# Shaping a nanobody against a streptococcal PqqD family protein

An isoleucine on the face of a helix is the landmark of this site, with a phenylalanine one turn away and a short strand running nearby. The target is a PqqD family protein from Streptococcus, and the binder is a nanobody. Every structure here is a model, so each effect on binding is a prediction, not a measurement.

Target sequence: MKIKSGYMLNKLGNQFVVVAIGDRSKEFQGMIKLNESASFLWKRLEEEMKQDQLVAALQAEYELSEEVARRDVEAFLAILSQQGILAE

Starting nanobody: QVQLQESGGGLVQAGGSLRLSCAASGRTRNIVLIGWFRQAPGKEREFVATIHRSIGFEYYTDSVKGRFTISRDNAKNTVYLQMNSLKPDDTAVYYCAARESLDKPFSDEEGYSYWGQGTQVTVSS

Modelled complex:
């Protein structure tokens, strides 16, 4: 799983903002705002990742239980996949 | 099933601020996103912003980015829309909407199964 090319993540103050650039902006016209832990997952997904790798990374970074980390990763992946942001 | 009740609308001068609230009740456990749409007189209803129930993921239409902030208080099952730097073009009936699926784009009103009655926001020049 990997985020499609053409999205740009920027930190603006304490907020993390994603917008589409170039040709991607024809398919995605709004602005995503992420909190810190969601931006952490976004950055990992800029490279090819498996779900279990994301769960382990989130657990390690934020000292979360596997149950909480897996729930949050699954929710994040579902929204990106269903909205066509993830490469198949 | 799910009931949505908006509040906080009113009359405000350009440059001013308002905070809208959307209280959700009923069988809310399957709701994935709660958001806001608006409809100006004679216009189609349009998407404003939406927020995920559990993760820190918000999505905004371009015309309100930097001015509007969506937020939630899960203990109260309430979503807020903080509207700053209001312009006359923001005048509309604002609707709270909720959805159980992600099978349509964020901005597609057909993806939202539950709707409030609307609250009027009027921005005077």
């Amino acid at each position: 799983m990997k985020i499609k090319s053409g999205y740009m993540l920027n930190k603006l103050g304490n907020q993390f903002v994603v917008v589409a650039i170039g040709d991607r902006s024809k398919e995605f016209q709004g602005m995503i705002k992420l909190n810190e832990s969601a931006s952490f997952l976004w950055k990992r997904l800029e490279e090819e990742m498996k779900q279990d790798q994301l769960v382990a990374a989130l657990q390690a970074e934020y000292e979360l239980s596997e149950e909480v980390a897996r729930r949050d990763v699954e929710a994040f992946l579902a929204i990106l996949s269903q909205q066509g942001i993830l490469a198949e | 099933q799910v009931q949505l009740q908006e509040s906080g609308g009113g009359l405000v001068q350009a440059g001013g601020s308002l905070r809208l609230s959307c209280a959700a009740s009923g069988r809310t456990r399957n709701i994935v996103l709660i958001g806001w749409f608006r409809q100006a007189p004679g216009k189609e209803r349009e998407f404003v912003a939406t927020i995920h129930r559990s993760i820190g993921f918000e999505y905004y239409t371009d015309s309100v980015k930097g001015r509007f902030t969506i937020s939630r208080d899960n203990a109260k099952n309430t979503v807020y829309l903080q509207m700053n730097s209001l312009k006359p073009d923001d005048t509309a009936v604002y609707y709270c909407a909720a959805r159980e699926s992600l099978d349509k784009p964020f901005s597609d009103e057909e993806g939202y199964s539950y709707w409030g009655q609307g609250t009027q926001v009027t921005v005077s020049s």

Numbering runs sequentially along each chain, not by an antibody scheme. Initially, the nanobody's CDR2 loop and adjoining framework follow target residues Gly30 to Asn35, while CDR2 and CDR3 flank that isoleucine, target Ile79. Each step makes replacements in the working design, the best nanobody so far, and is judged against it.

## Step 1: S54F and I55K

These CDR2 replacements rank far lower and are dropped, as the model finds no dependable binding arrangement. Ser54 has no steady partner, but Ile55 rests against target Asp72, Ala75 and Phe76. Lysine may suit this largely nonpolar patch poorly despite the nearby acid, though the bulky Phe54 could also be responsible.

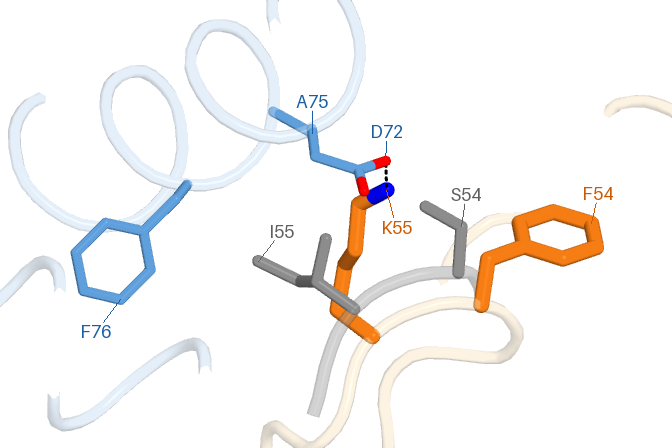
S54F and I55K near target Asp72, Ala75 and Phe76, with old side chains gray, new ones orange and target residues blue. In every panel, a dashed line is a polar contact in that particular model; the text goes by what most predictions agree on, which may be fewer bonds.

## Step 2: Y59D and L102P

By the model, this variant is much less likely to bind, and its placement is uncertain. In CDR2, Tyr59 covers target Phe28, Gly30, Met31 and Ile32 and hydrogen-bonds to the Gly30 backbone. In CDR3, Leu102 meets target Ala78, Ile79 and Gln82. Aspartate and proline plausibly remove nonpolar cover from both sides of the site.

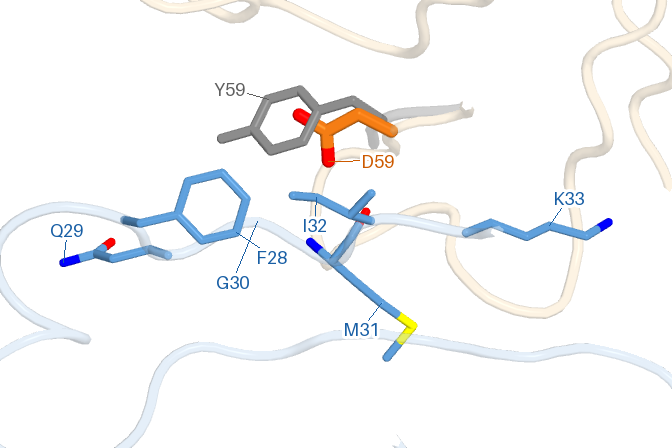
Y59D beside target Phe28 through Lys33.

## Step 3: G56E and Y59W

This CDR2 pair is expected to hurt badly, and no reliable complex emerges. Gly56 normally makes a backbone-to-backbone hydrogen bond with target Asn35, a close approach that glutamate might obstruct. Tryptophan keeps position 59 aromatic but is larger and lacks the hydroxyl that can bond to the target loop.

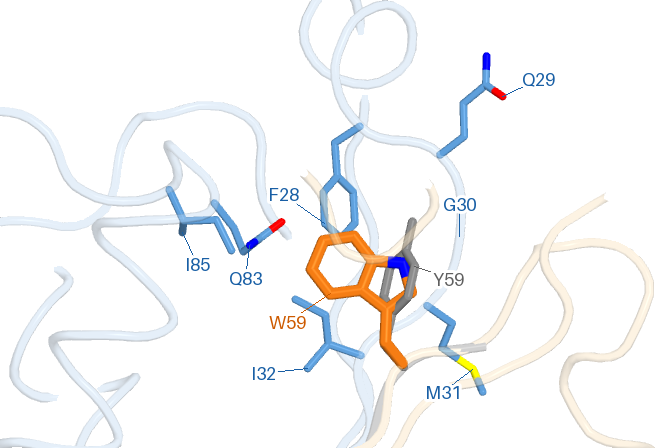
Y59W among target Phe28 through Ile32, Gln83 and Ile85.

## Step 4: Y59N and L102Q

The two amides are far inferior by the score, leaving the binding geometry unresolved. Asparagine can form hydrogen bonds but cannot match the ring of Tyr59 against target Phe28 and Ile32. Glutamine puts a polar group where Leu102 meets target Ile79. Either loss of nonpolar surface could matter.

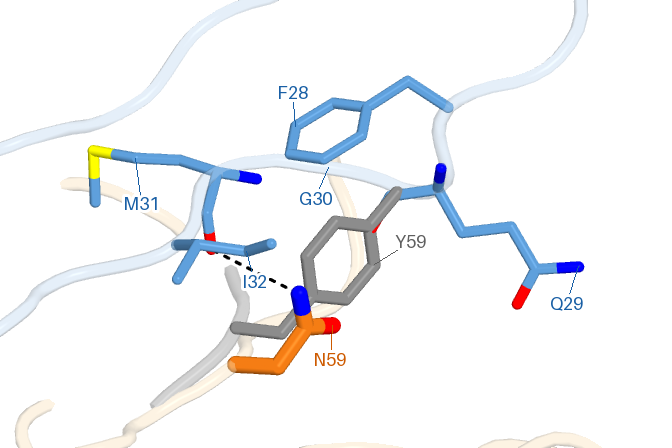
Y59N facing target Phe28 through Ile32.

## Step 5: L102P and P105G

Changing CDR3 this way ranks lower, so the starting nanobody remains the working design. Pro102 keeps target Gln82 but loses Ala78 and Ile79, while position 105 only grazes Gln83 before and after. Binder Leu33 now reaches target Ile79, but Phe57 leaves target Phe76 and Lys104 loses its backbone bond to Gln83. Poorer coverage of the helix is a plausible cause.

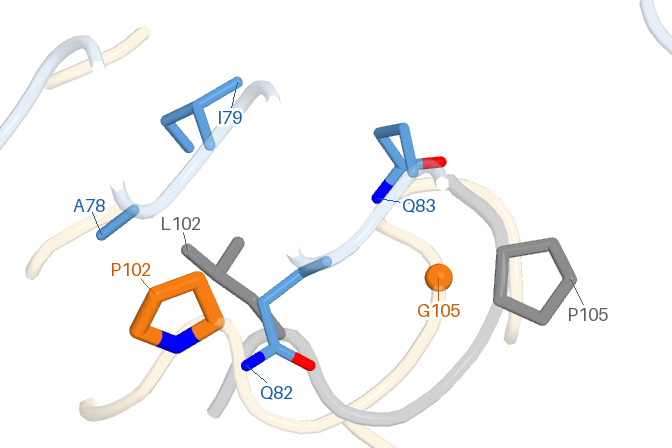
L102P and P105G by target Ala78, Ile79, Gln82 and Gln83.

## Step 6: H52R and I55V

A large drop in rank follows these CDR2 replacements, and the model cannot place the nanobody with confidence. Arginine brings a long, charged side chain where His52 touches target Ile79. Valine shortens the side chain that meets target Asp72, Ala75 and Phe76. Their effects cannot be separated.

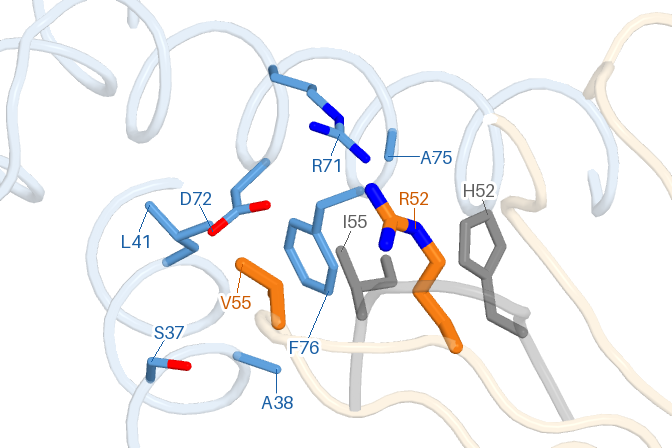
H52R and I55V near target Ser37, Ala38, Asp72, Ala75 and Phe76.

## Step 7: D103S and P105R

This CDR3 pair is expected to help, and it enters the working design. Ser103, like the aspartate, only skims target Gln82. Arg105 keeps a faint contact with target Gln83 and adds one with Glu27. Elsewhere, binder Tyr59 moves its hydrogen bond from the target's Gly30 backbone to that of Gln29, and framework Asp62 bonds to Gly30 instead. A more positive loop may suit the neighborhood of Glu27, but no salt bridge appears and neither replacement earns the credit alone.

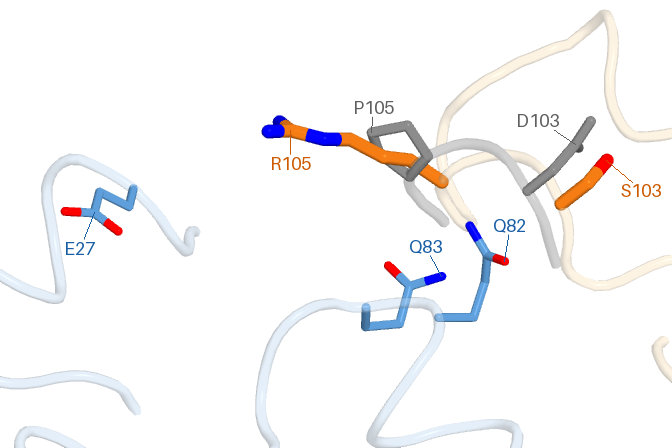
D103S and P105R near target Glu27, Gln82 and Gln83.

## Step 8: H52L and S103T

The variant is inferior by the score and is set aside. Leu52 gives up the histidine's contact with target Ile79 and merely brushes Ala75, while Thr103 stays marginal at Gln82. Binder Ile55 shifts from target Ala75 and Ile79 toward Ala38, and Leu102 loses Gln82. New contacts, from binder Asp62 to target Gln29 and Arg105 to the Gln83 backbone, apparently fail to compensate. Histidine's flat ring may help seat CDR2 on the helix.

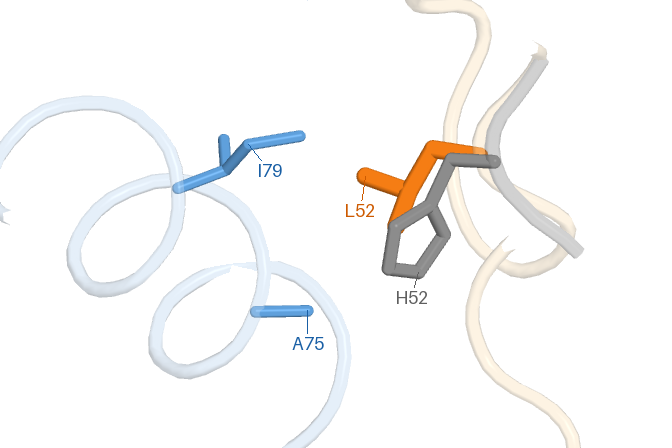
H52L beside target Ala75 and Ile79.

## Step 9: F57I and F106Y

Binding becomes much less likely by the model, which offers no trustworthy arrangement. Phe57 in CDR2 bridges the target's strand (Ile32, Leu34) and helix (Phe76, Ile79), a gap isoleucine may fill poorly. Tyrosine adds a hydroxyl where CDR3's Phe106 meets target Ile79 and Gln83, which could also be costly.

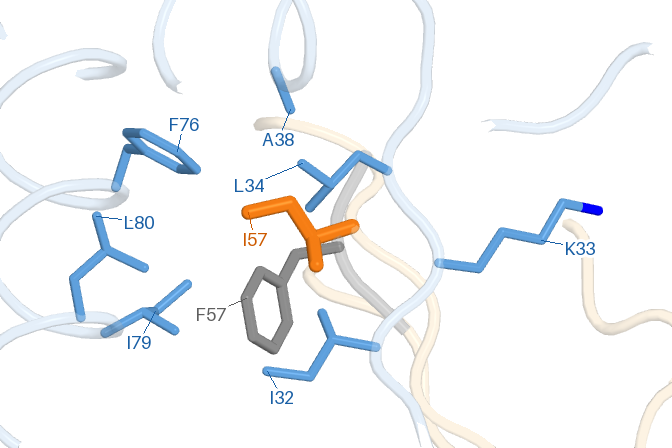
F57I among target Ile32, Leu34, Phe76, Ile79 and Leu80.

## Step 10: S103T and K104G

The rank is essentially unchanged, and the working design stays. Thr103 grazes target Gln82 as serine does. Gly104 hydrogen-bonds to target Gln83 through its backbone, whereas Lys104 here makes only slight contact. Threonine's apparent harmlessness points to H52L as the likelier problem in step 8.

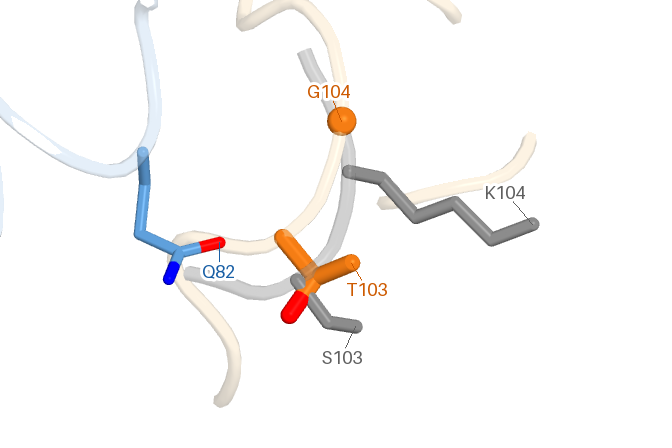
S103T and K104G near target Gln82.

## Step 11: L102I and R105Y

These CDR3 replacements are expected to hurt and are not kept. Ile102 retains leucine's contacts with target Ala78, Ile79 and Gln82. Tyr105 lies more fully against target Gln83 but loses arginine's faint touch on Glu27. The contacts explain little, though lost charge or isoleucine's different branching might contribute.

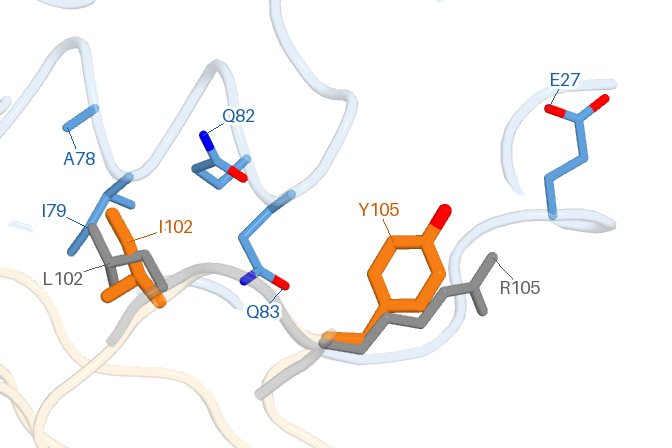
L102I and R105Y by target Glu27, Ala78, Ile79, Gln82 and Gln83.

## Step 12: F57P and L102R

This combination ranks far lower, with no convincing complex. Proline removes the ring between target Ile32 and Phe76 and constrains the CDR2 backbone next to its pairing with the target strand. Arginine brings charge to the spot where Leu102 covers target Ala78 and Ile79. Both seem poor matches for nonpolar surfaces.

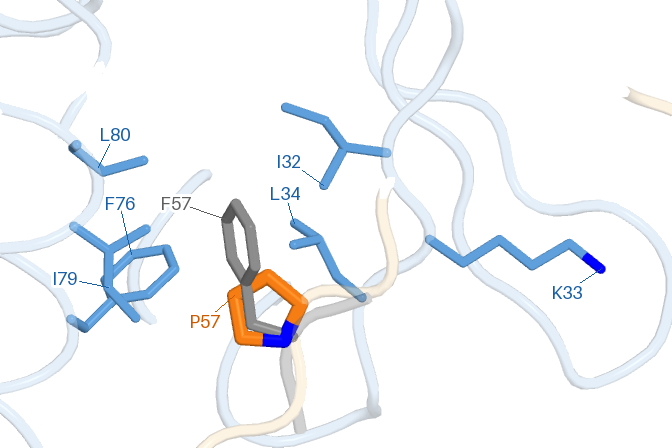
F57P facing target Ile32, Leu34, Phe76 and Ile79.

## Step 13: I55Y and G56S

By the score, this CDR2 variant is far inferior. Tyr55 keeps target Asp72, Ala75 and Phe76 but trades Ile79 for Ala38. Ser56 touches and hydrogen-bonds to target Asn35, but glycine's backbone-to-backbone bond is gone. Binder Asp62 also loses target Gly30, while Arg105 gains a bond to the Gln83 backbone. Added bulk may push the loop out of its close fit.

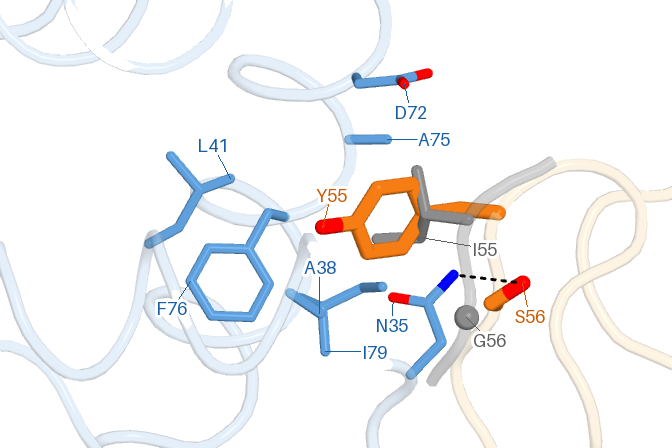
I55Y and G56S near target Asn35, Ala38, Asp72, Ala75, Phe76 and Ile79.

## Step 14: N30S and K104R

The pair is expected neither to help nor to hurt, and is not adopted. Position 30 in CDR1 has no lasting target contact as asparagine or serine. Arg104 bonds to target Gln83 through its backbone, as glycine does, suggesting that this side chain matters little.

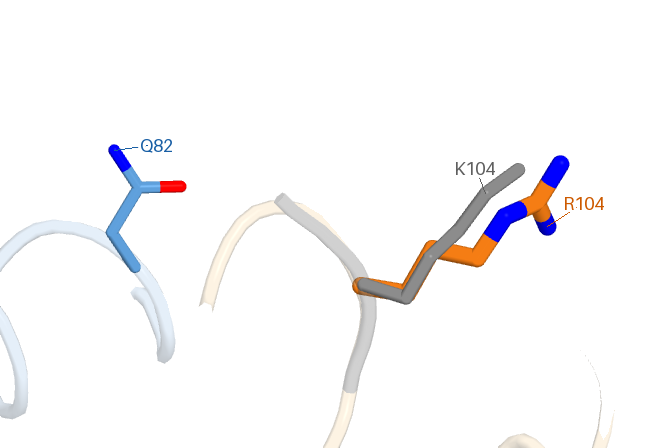
K104R near target Gln82.

## Step 15: G56V and S103R

The model makes this variant far less likely to bind and cannot settle its position. Branched valine may crowd the backbone bond between Gly56 and target Asn35, consistent with the other losses involving this glycine. Ser103 hardly contacts target Gln82, but a cost from the larger arginine cannot be excluded.

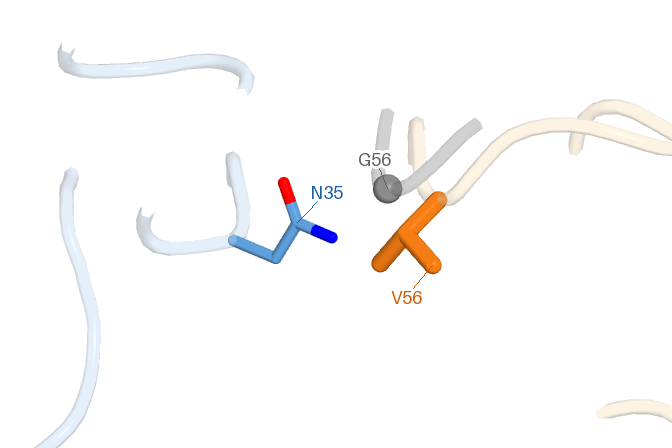
G56V beside target Asn35.

## Step 16: L33F and F106L

Together these are superior by the score and join the working design. In CDR1, Leu33 has no steady contact, whereas Phe33 reaches target Ile79. In CDR3, Leu106 gives up phenylalanine's contact with Ile79, stays against target Gln83 and gains a backbone hydrogen bond to it. The ring covering Ile79 now comes from another loop, so the replacements may be complementary, although neither is tested alone.

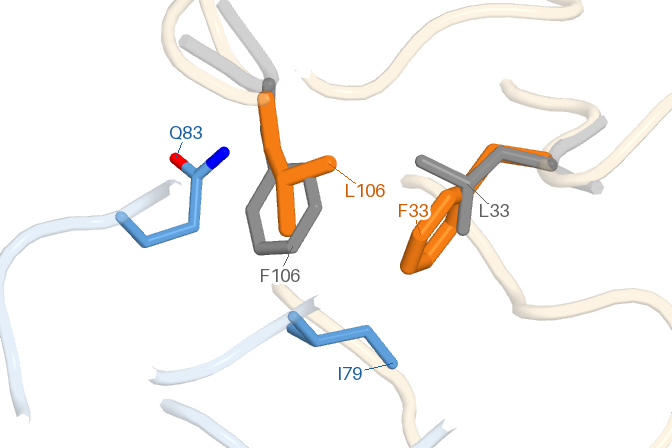
L33F and F106L by target Ile79 and Gln83.

## Step 17: F57W and E58D

These conservative CDR2 replacements rank far lower, and the predicted complex is unreliable. Tryptophan may be too large for the space Phe57 occupies among target Ile32, Leu34, Phe76 and Ile79. Glu58 lies against target Lys33, with both a backbone hydrogen bond and a salt bridge. Aspartate keeps the charge but may lack the reach.

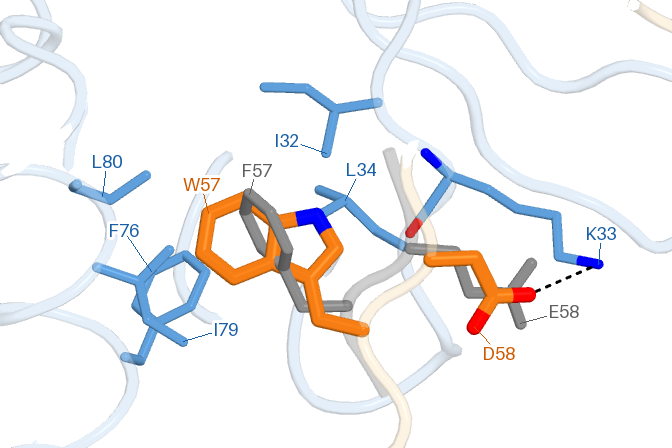
F57W and E58D among target Ile32, Lys33, Leu34, Phe76, Ile79 and Leu80.

## Step 18: V32K and K104G

By the model, binding is about as likely as before, so the working design stands. Binder position 32 in CDR1 forms no steady contact with either side chain. Gly104 preserves the backbone bond to target Gln83, which needs no lysine.

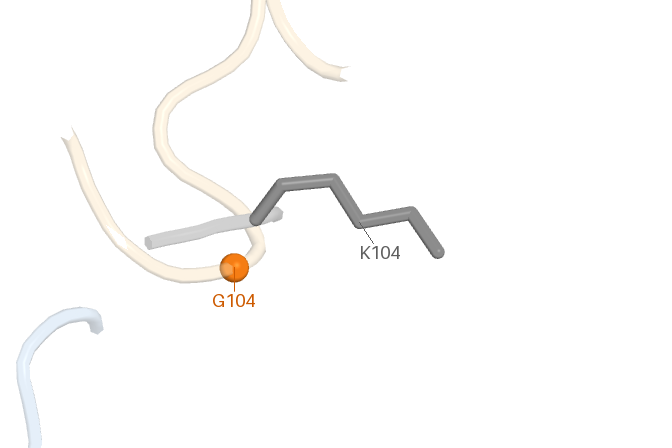
K104G, with no target residue close enough to draw.

## Step 19: R53S and K104G

The variant ranks about level and is not carried forward. Although it sits in CDR2, position 53 has no consistent target partner as arginine or serine. Gly104 again maintains the bond to target Gln83.

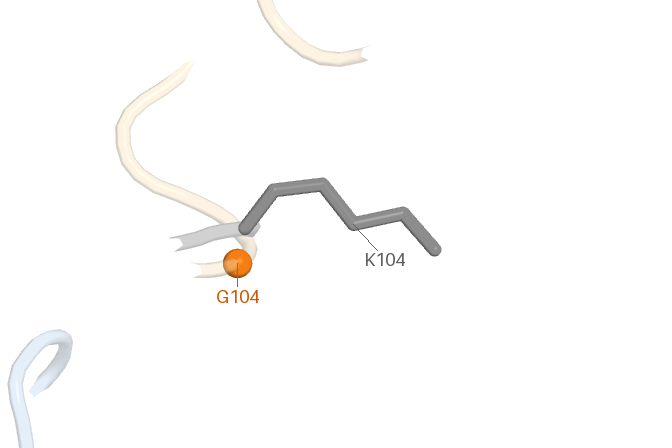
K104G again, with no target residue near enough to show.

## The resulting design

The best design comes from step 16 and carries L33F, D103S, P105R and F106L. It ranks far higher than the start, and its predicted interface is confident.

Final nanobody: QVQLQESGGGLVQAGGSLRLSCAASGRTRNIVFIGWFRQAPGKEREFVATIHRSIGFEYYTDSVKGRFTISRDNAKNTVYLQMNSLKPDDTAVYYCAARESLSKRLSDEEGYSYWGQGTQVTVSS

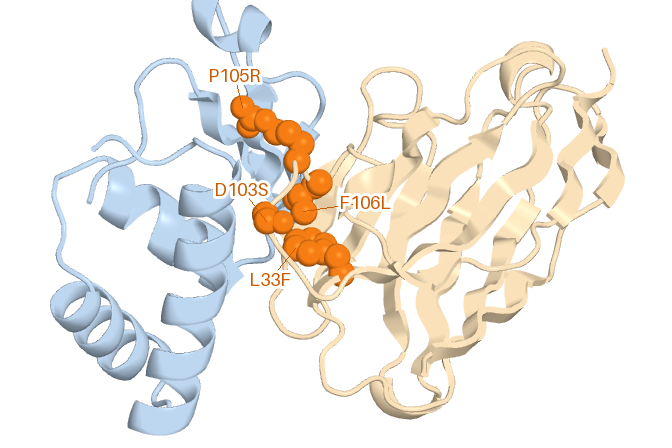
The whole final complex, with the target pale blue, the binder pale orange and side chains that differ from the start as orange spheres.

## What this target wants

The predictions favor a binder that pairs with the target's strand and covers the neighboring helix. Along the strand, binder Gly56, Glu58 and Tyr60 bond backbone to backbone with target Asn35, Lys33 and Met31. The favored side chains are none at 56, a long acid at 58 and tyrosine at 59, against the loop around target Phe28. Phe57 supplies a ring sized to bridge strand and helix.

Around target Ile79, the model prefers compact rings and medium nonpolar side chains: binder Phe33, His52, Ile55 and Leu102. Leu106 suits target Gln83 when paired with Phe33, and Ser103 with Arg105 is favored at the CDR3 edge. Binder positions 30, 32, 53 and 104 tolerate the replacements tried.

Because replacements come in pairs, individual preferences remain inferences. The predictions argue against adding charge to the nonpolar helix contacts, putting proline at 57 or 102, giving position 56 a side chain, or resizing the residues at 55, 57 and 59.